The target is a bacterial acetyltransferase of the GNAT family, whose members typically transfer acetyl groups from acetyl-CoA.

Target sequence: MEYLETPRLILRLWKPEDIDPFHALCSDPEVMEYFPSTLSKEETIAFIERLKANQKKDGYSFMACERKDTGEFVGFVGLSYFTHPTHFSPCVEVGWRLAKKHWGHGFAPEASRAVVDYAFQSLKVSEVVAMTAVENWKSRRVMEKIGMTYNSADDFDHPKVADGHPLKRHVLYRIKPS

The site centres on an exposed helix and its neighbouring loops, which a 67-residue minibinder meets with two helices and a C-terminal tail.

Starting binder sequence: GMTREEEMKAAADAAILILVALLEQNQREMEERGQPDEENASPEDKEFLDLIRALFSAALDVLGDYD

Structure prediction before any mutation:
Amino acid sequence: MEYLETPRLILRLWKPEDIDPFHALCSDPEVMEYFPSTLSKEETIAFIERLKANQKKDGYSFMACERKDTGEFVGFVGLSYFTHPTHFSPCVEVGWRLAKKHWGHGFAPEASRAVVDYAFQSLKVSEVVAMTAVENWKSRRVMEKIGMTYNSADDFDHPKVADGHPLKRHVLYRIKPS
Amino acid sequence: GMTREEEMKAAADAAILILVALLEQNQREMEERGQPDEENASPEDKEFLDLIRALFSAALDVLGDYD
């Protein structure tokens, strides 16, 4: 829960030194293309503190991800208890957000697969979901690589995105234990 | 002239700035007491951190930020 290891990556609790590199990725418009806005440094700190509170409350959260070979902070990967009003909530979701310099190495599928396996084996959840804006094909490809499936009947309008916003419409992917 | 929505978001931004300042001050005080890690923090510091995090979450909700 507080630590998970993959061949190339470590998923761990947040440290103060994660703030600056996490803010850098949250202020990068390419990384944040499919989110309504970038984050200030103070908003980034607030987001990390929310994730720490979720860890205490739920026993899991989005975790800081670092590379074993360089020790560099890569981004976050983890689980969240999703309770915003939709046809499929409440549920456990897997999510990730990686700095652009770390794209193209298969890190998101590697880490998210390990996180999903943990959810099934240790947390005993019956299903994990992932969601993203309909046009976020990079993230949808990761969902496919880790064995998640899509059904267009599950499409929804994200309740936290303003009505009429281009990013309002989302897709849902699901995976169950084998 | 600001709209009600703009006023709410400005208030949430201001709240976040204040909460960050309080968090940083609390961290300095914990370090001065020789307790820099939250795991070993006093019950009072843990309660303060819980409150701060609830307020951060409320402010993020006003700004429309989500996980």
């Amino acid at each position: 829960m507080e630590y998970l290891e993959t061949p190339r990556l470590i998923l761990r609790l947040w440290k103060p030194e994660d703030i600056d590199p996490f803010h850098a990725l949250c202020s990068d418009p390419e990384v944040m293309e499919y989110f309504p806005s970038t984050l200030s440094k103070e908003e980034t700190i607030a987001f990390i503190e929310r994730l720490k509170a979720n860890q205490k409350k739920d026993g899991y959260s989005f975790m800081a991800c670092e590379r074993k070979d360089t020790g560099e902070f890569v981004g976050f990967v983890g689980l969240s208890y999703f309770t915003h009003p939709t046809h499929f909530s409440p549920c456990v979701e897997v999510g990730w957000r990686l700095a652009k310099k770390h794209w193209g190495h298969g890190f998101a599928p590697e880490a998210s697969r390990a996180v999903v396996d943990y959810a099934f084996q240790s947390l005993k959840v019956s299903e994990v979901v992932a969601m993203t804006a309909v046009e976020n094909w990079k993230s949808r490809r990761v969902m496919e690589k880790i064995g998640m499936t899509y059904n267009s009947a599950d499409d929804f309008d994200h309740p936290k995105v303003a009505d009429g916003h281009p990013l309002k419409r989302h897709v849902l992917y699901r995976i169950k234990p084998s | 002239g600001m709209t009600r929505e703009e006023e709410m978001k400005a208030a949430a931004d201001a709240a976040i700035l204040i909460l960050v300042a309080l968090l940083e001050q609390n961290q300095r005080e914990m370090e001065e007491r020789g307790q820099p890690d939250e795991e070993n923090a006093s019950p009072e510091d843990k309660e303060f951190l819980d409150l701060i995090r609830a307020l951060f979450s409320a402010a993020l909700d006003v700004l429309g930020d989500y996980d």

The target helix presents acidic E42, E43 and E49, basic R50, K52 and K56, and nonpolar I45, A46 and F47. All structures and outcomes here are computed predictions, untested by experiment. Each design is compared with the template, the best sequence so far.

## Design 1: L60->M

L60, in the binder's second helix, rests against target A46 and R50. With L60->M in place, the target is predicted to be engaged less well than by the template. No reliable pose emerges, so contacts cannot explain the loss. Leucine stays.

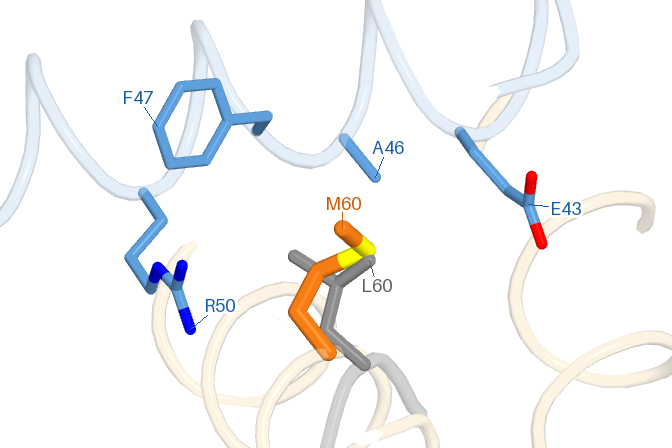
L60->M beside target E43, A46, F47 and R50, with the old side chain gray, the new one orange and target residues blue. The close-ups each come from a single predicted structure, whose polar contacts are dashed; the description keeps to bonds found in a majority of the models.

## Design 2: D13->R

D13, in the binder's first helix, lies near the similarly charged target E43. The binder bearing D13->R is predicted to outperform the template by far, and replaces it. R13 forms a salt bridge with E43, probably turning repulsion into attraction.

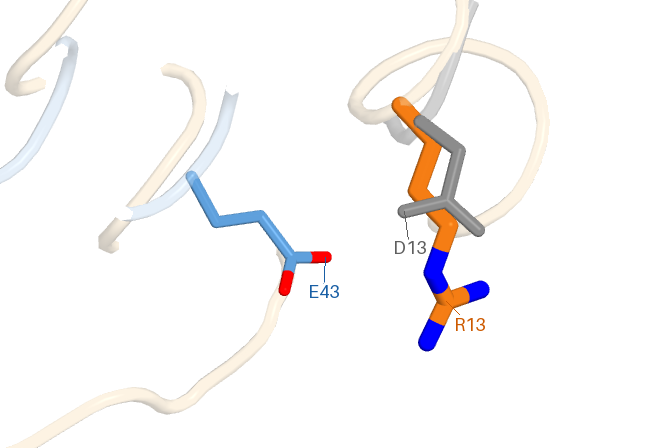
D13->R beside target E43.

## Design 3: V20->L

Binder V20, in the first helix, sits against target E42 and I45. The V20->L substitution is predicted to lower affinity sharply. Leucine touches the same two residues, so the contacts leave the loss unexplained, though the space may suit only a compact side chain. Valine is retained.

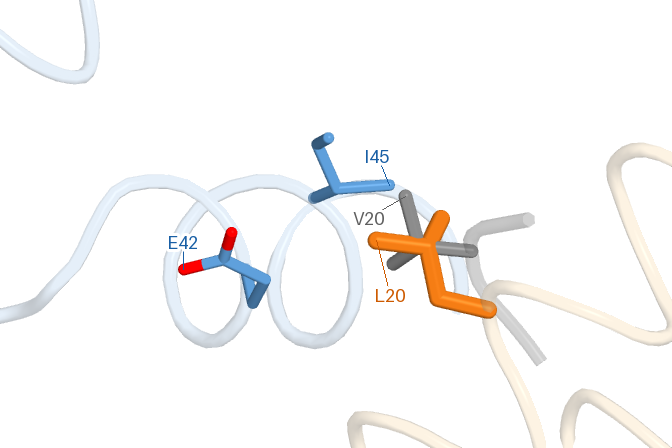
V20->L beside target E42 and I45.

## Design 4: D65->E

D65, in the binder's tail, only grazes target L39 and R50. For D65->E, the computed verdict is a gain, and the substitution is carried forward. E65 contacts target L39, hydrogen-bonds to S37 and makes a backbone hydrogen bond with R50, which also gains a salt bridge from binder D67. The extra reach apparently outweighs bringing a negative charge near target E43.

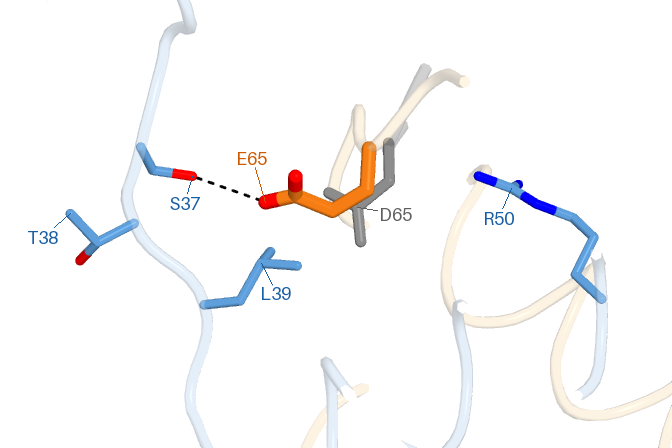
D65->E beside target S37, T38, L39 and R50.

## Design 5: R53->K

Binder R53, in the second helix, lies along target E49, K52 and A53, forming a salt bridge with E49 despite the nearby positive charges of K52 and K56. With R53->K in place, modelled engagement is far poorer than the template's. Lysine still touches E49 and A53 but loses the bridge and the K52 contact, suggesting that charge alone cannot replace arginine's reach and broad guanidinium group. Arginine stays.

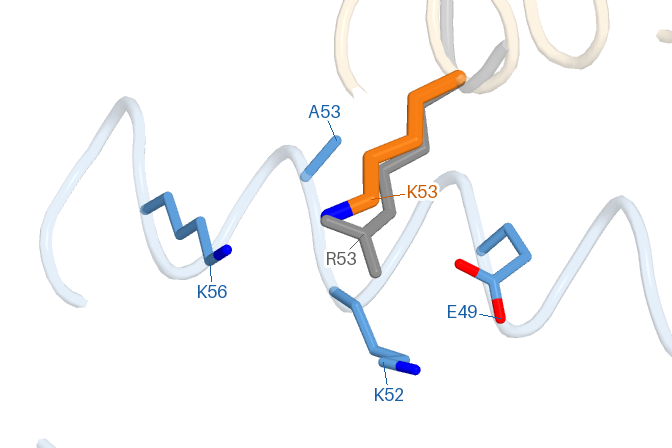
R53->K beside target E49, K52, A53 and K56.

## Design 6: F56->A

Binder F56, in the second helix, covers target A46 and E49. The binder bearing F56->A is predicted to underperform the template and is set aside. Alanine scarcely reaches A46, and several contacts shift elsewhere. The likely cost is lost nonpolar coverage of the target helix.

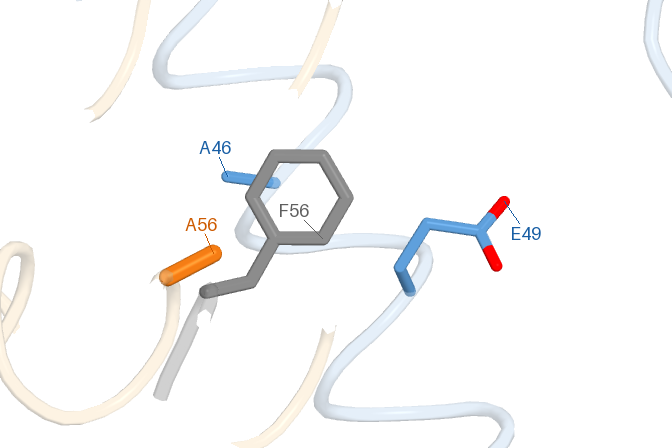
F56->A beside target A46 and E49.

## Design 7: Q35->Y and E65->I

Binder loop residue Q35 has no stable target partner, while E65 contacts target S37, L39 and R50 and sits near E43. Together, Q35->Y and E65->I are predicted to enhance affinity, and both enter the template.

Y35 also lacks a lasting contact. I65 gives up the S37 hydrogen bond, keeps the backbone bond with R50 and nestles against target L39, E43 and F47. Elsewhere, binder R13 loses its bridge to E43, and binder L60 its contact with F47. Better nonpolar packing and less repulsion at position 65 are plausible causes, but neither substitution is tested alone.

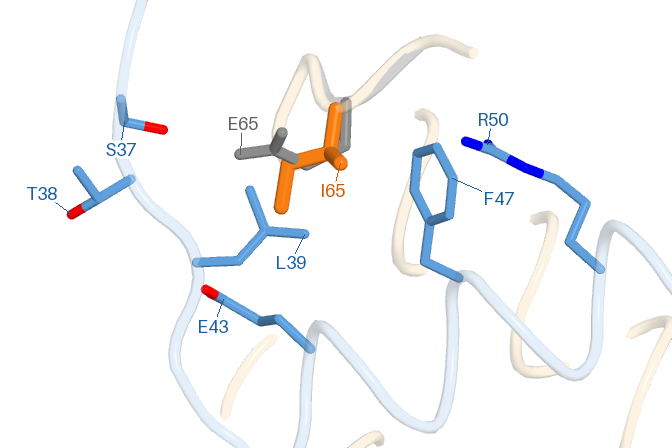
E65->I beside target S37, T38, L39, E43, F47 and R50.

## Design 8: D61->Y

In the current template, D61 of the second helix forms a salt bridge with target K160. For D61->Y, the predicted verdict is neutral, so aspartate stays. Tyrosine contacts target H84 and K160 and makes a backbone hydrogen bond with the latter. These gains may offset losing the bridge and contacts made by binder L63 and D67.

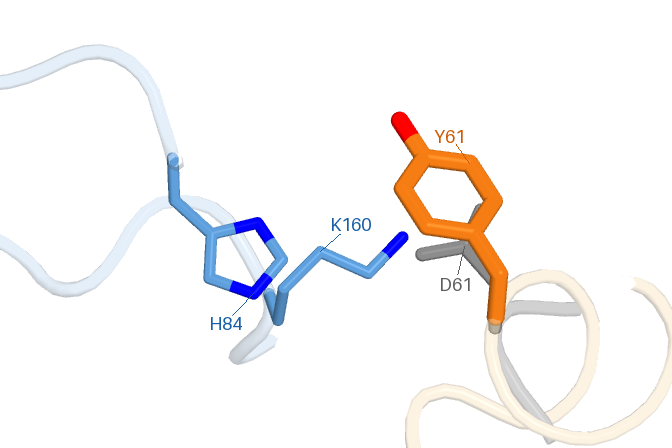
D61->Y beside target H84 and K160.

## Design 9: L17->V and F56->M

Binder L17, in the first helix, touches target E42, while binder F56 covers A46 and E49. With L17->V and F56->M in place, the target is predicted to be engaged about as well as by the template, which is kept. Both new residues preserve those contacts, suggesting some freedom in nonpolar shape, although binder I16 loses touch with A46.

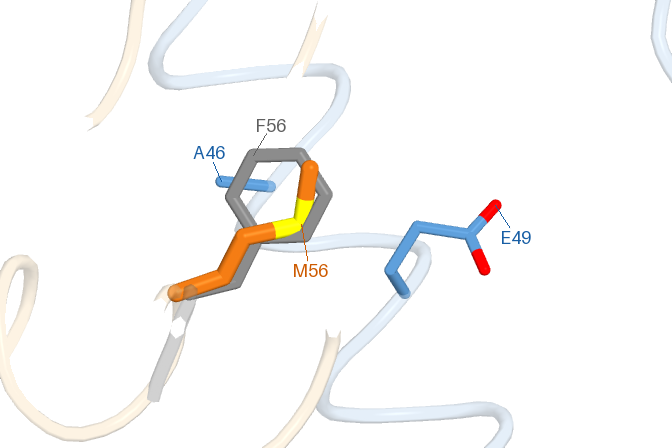
F56->M beside target A46 and E49.

## Design 10: D50->I

Binder D50, in the second helix, forms a salt bridge with target K56. The binder bearing D50->I is expected to perform like the template, which stands. Isoleucine finds no consistent partner, while binder E38 comes into contact with K56. The bridge may contribute little, or this new contact may compensate.

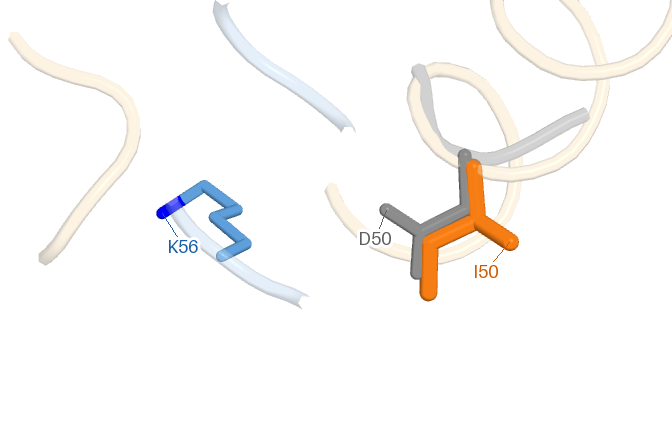
D50->I beside target K56.

## Design 11: R53->Y

Binder R53 pairs with the charge of target E49 and touches K52 and A53. The R53->Y substitution is modelled as affinity-lowering and is dropped. Like lysine, tyrosine touches E49 and A53 without the salt bridge or the K52 contact, again pointing to a specific role for arginine.

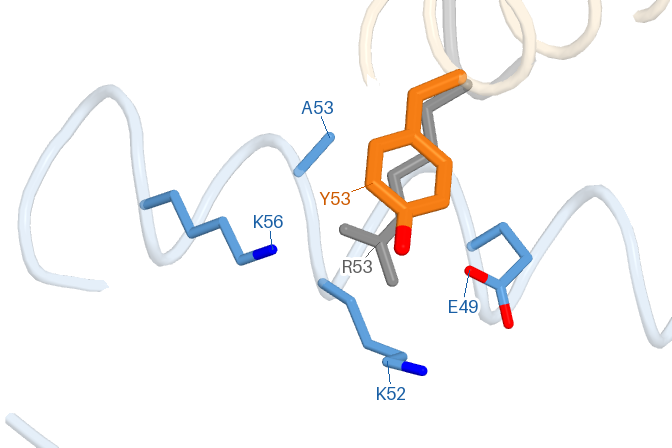
R53->Y beside target E49, K52, A53 and K56.

## Design 12: F56->M

Binder F56, lying over target A46 and E49, now changes alone. The computed verdict on F56->M is neutral, and phenylalanine remains. Methionine keeps both contacts, while binder L60 gains target F47 and binder I16 loses A46. Given the alanine result, nonpolar bulk seems to matter more than aromaticity.

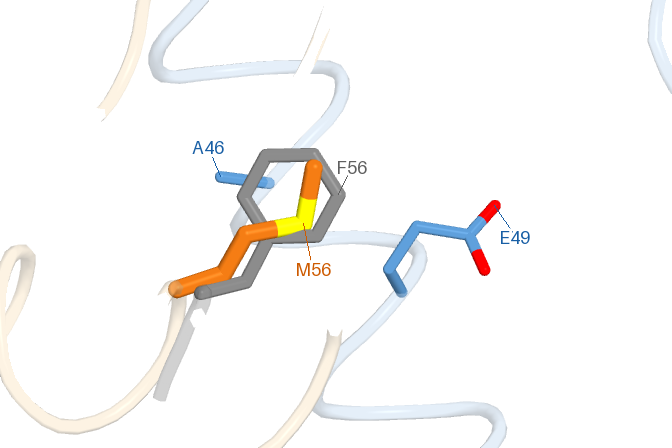
F56->M beside target A46 and E49.

## Design 13: L23->V and R53->P

Binder L23, in the first helix, touches target E49, the salt-bridge partner of binder R53. With L23->V and R53->P in place, predicted engagement is far worse than the template's, and neither is kept. V23 makes no lasting contact, P53 touches only target A53, and binder R13 regains its bridge while D50 loses its own. Releasing E49 and placing proline in a helix could both contribute, but their shares cannot be separated.

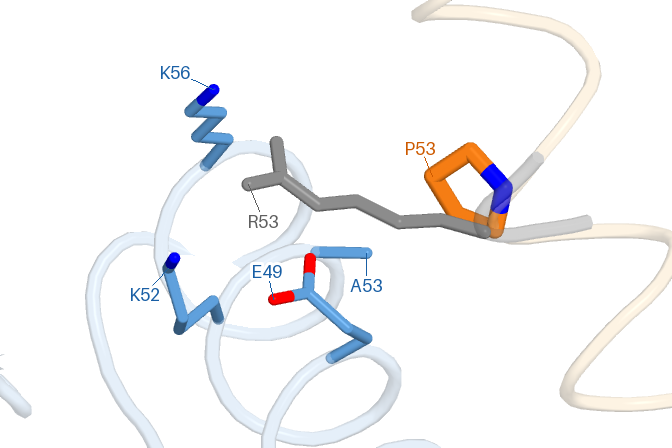
R53->P beside target E49, K52, A53 and K56.

## Design 14: V20->S and L60->F

Binder V20 meets target E42 and I45, and binder L60 meets A46 and R50. The binder bearing V20->S and L60->F is predicted to fall far below the template and is discarded. Serine only brushes I45. Phenylalanine adds target F47, but binder I65 loses that contact, and binder I16 and L63 lose E43. Lost packing at position 20, crowding at position 60, or both may be responsible.

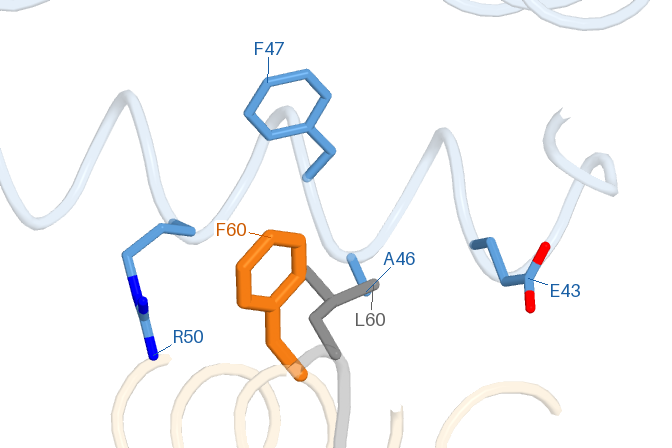
L60->F beside target E43, A46, F47 and R50.

## Design 15: I16->P

Binder I16, in the first helix, spans target E42, E43 and A46. The I16->P substitution is predicted to lower affinity greatly, so isoleucine stays. Proline retains only the E42 contact and, lacking a backbone amide hydrogen, probably also disturbs the helix.

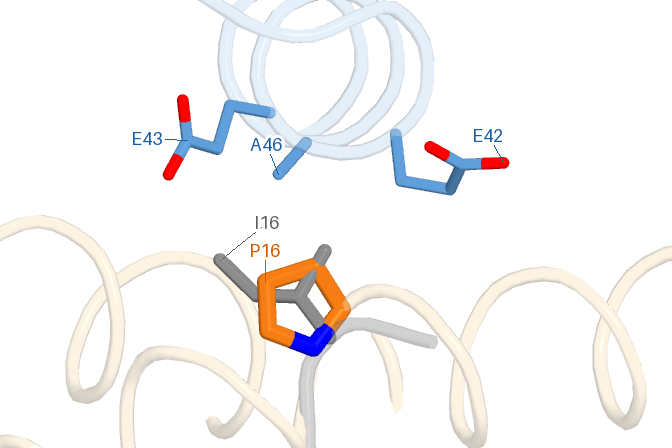
I16->P beside target E42, E43 and A46.

## Design 16: L63->Y

Binder L63, late in the second helix, leans on target E43. For L63->Y, the predicted verdict is a large loss, leaving the template unchanged. Tyrosine makes only glancing contact with E43, and binder D67 loses its hydrogen bond to target N54, although binder D61 gains a backbone bond with K160. The larger ring may fit poorly and shift the tail.

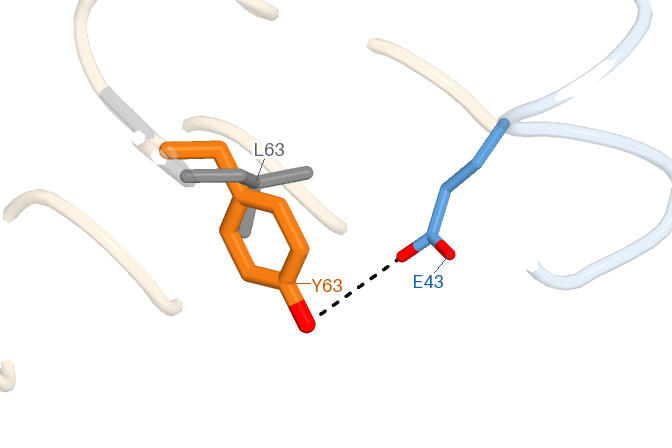
L63->Y beside target E43.

## What the target wants from a binder

The best sequence is design 7, which carries D13->R, Q35->Y and D65->I relative to the start. It is predicted to bind far better than the starting binder, with a confidently modelled interface.

Final binder sequence: GMTREEEMKAAARAAILILVALLEQNQREMEERGYPDEENASPEDKEFLDLIRALFSAALDVLGIYD

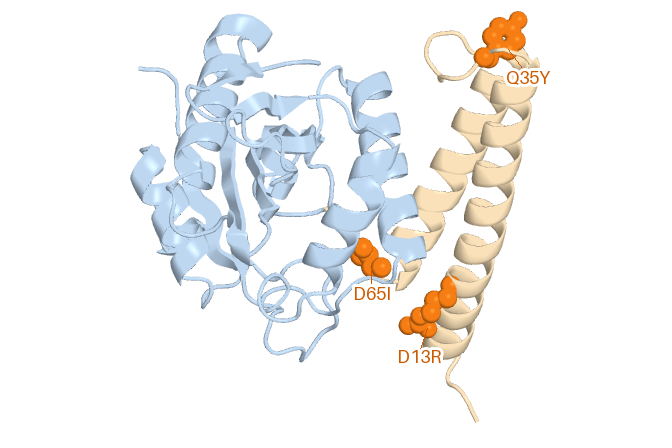
The final complex, with the target pale blue, the binder pale orange and side chains that differ from the start as orange spheres.

The predictions favor a closely fitted nonpolar face against the target helix, built from binder I16, a compact V20, leucines at 60 and 63, and phenylalanine or methionine at 56. Among charged binder positions, they favor arginine at 53 to pair with target E49, and arginine over aspartate at 13, near target E43. Because the final model lacks the R13 bridge, avoiding repulsion may be what matters there.

In the binder's tail, the favored arrangement has I65, tested only alongside Y35, against target L39, E43 and F47. Binder Y66 lies among target F35, P36, H158, K160 and V161, and binder D67 bonds with target R50 and N54, though neither position is varied. Binder positions 17, 50 and 61 tolerate the substitutions tried.

The predictions argue against proline in the binder's interface helices, replacing R53 even with lysine, shrinking F56 to alanine, exchanging L60 for methionine, and enlarging V20 or L63.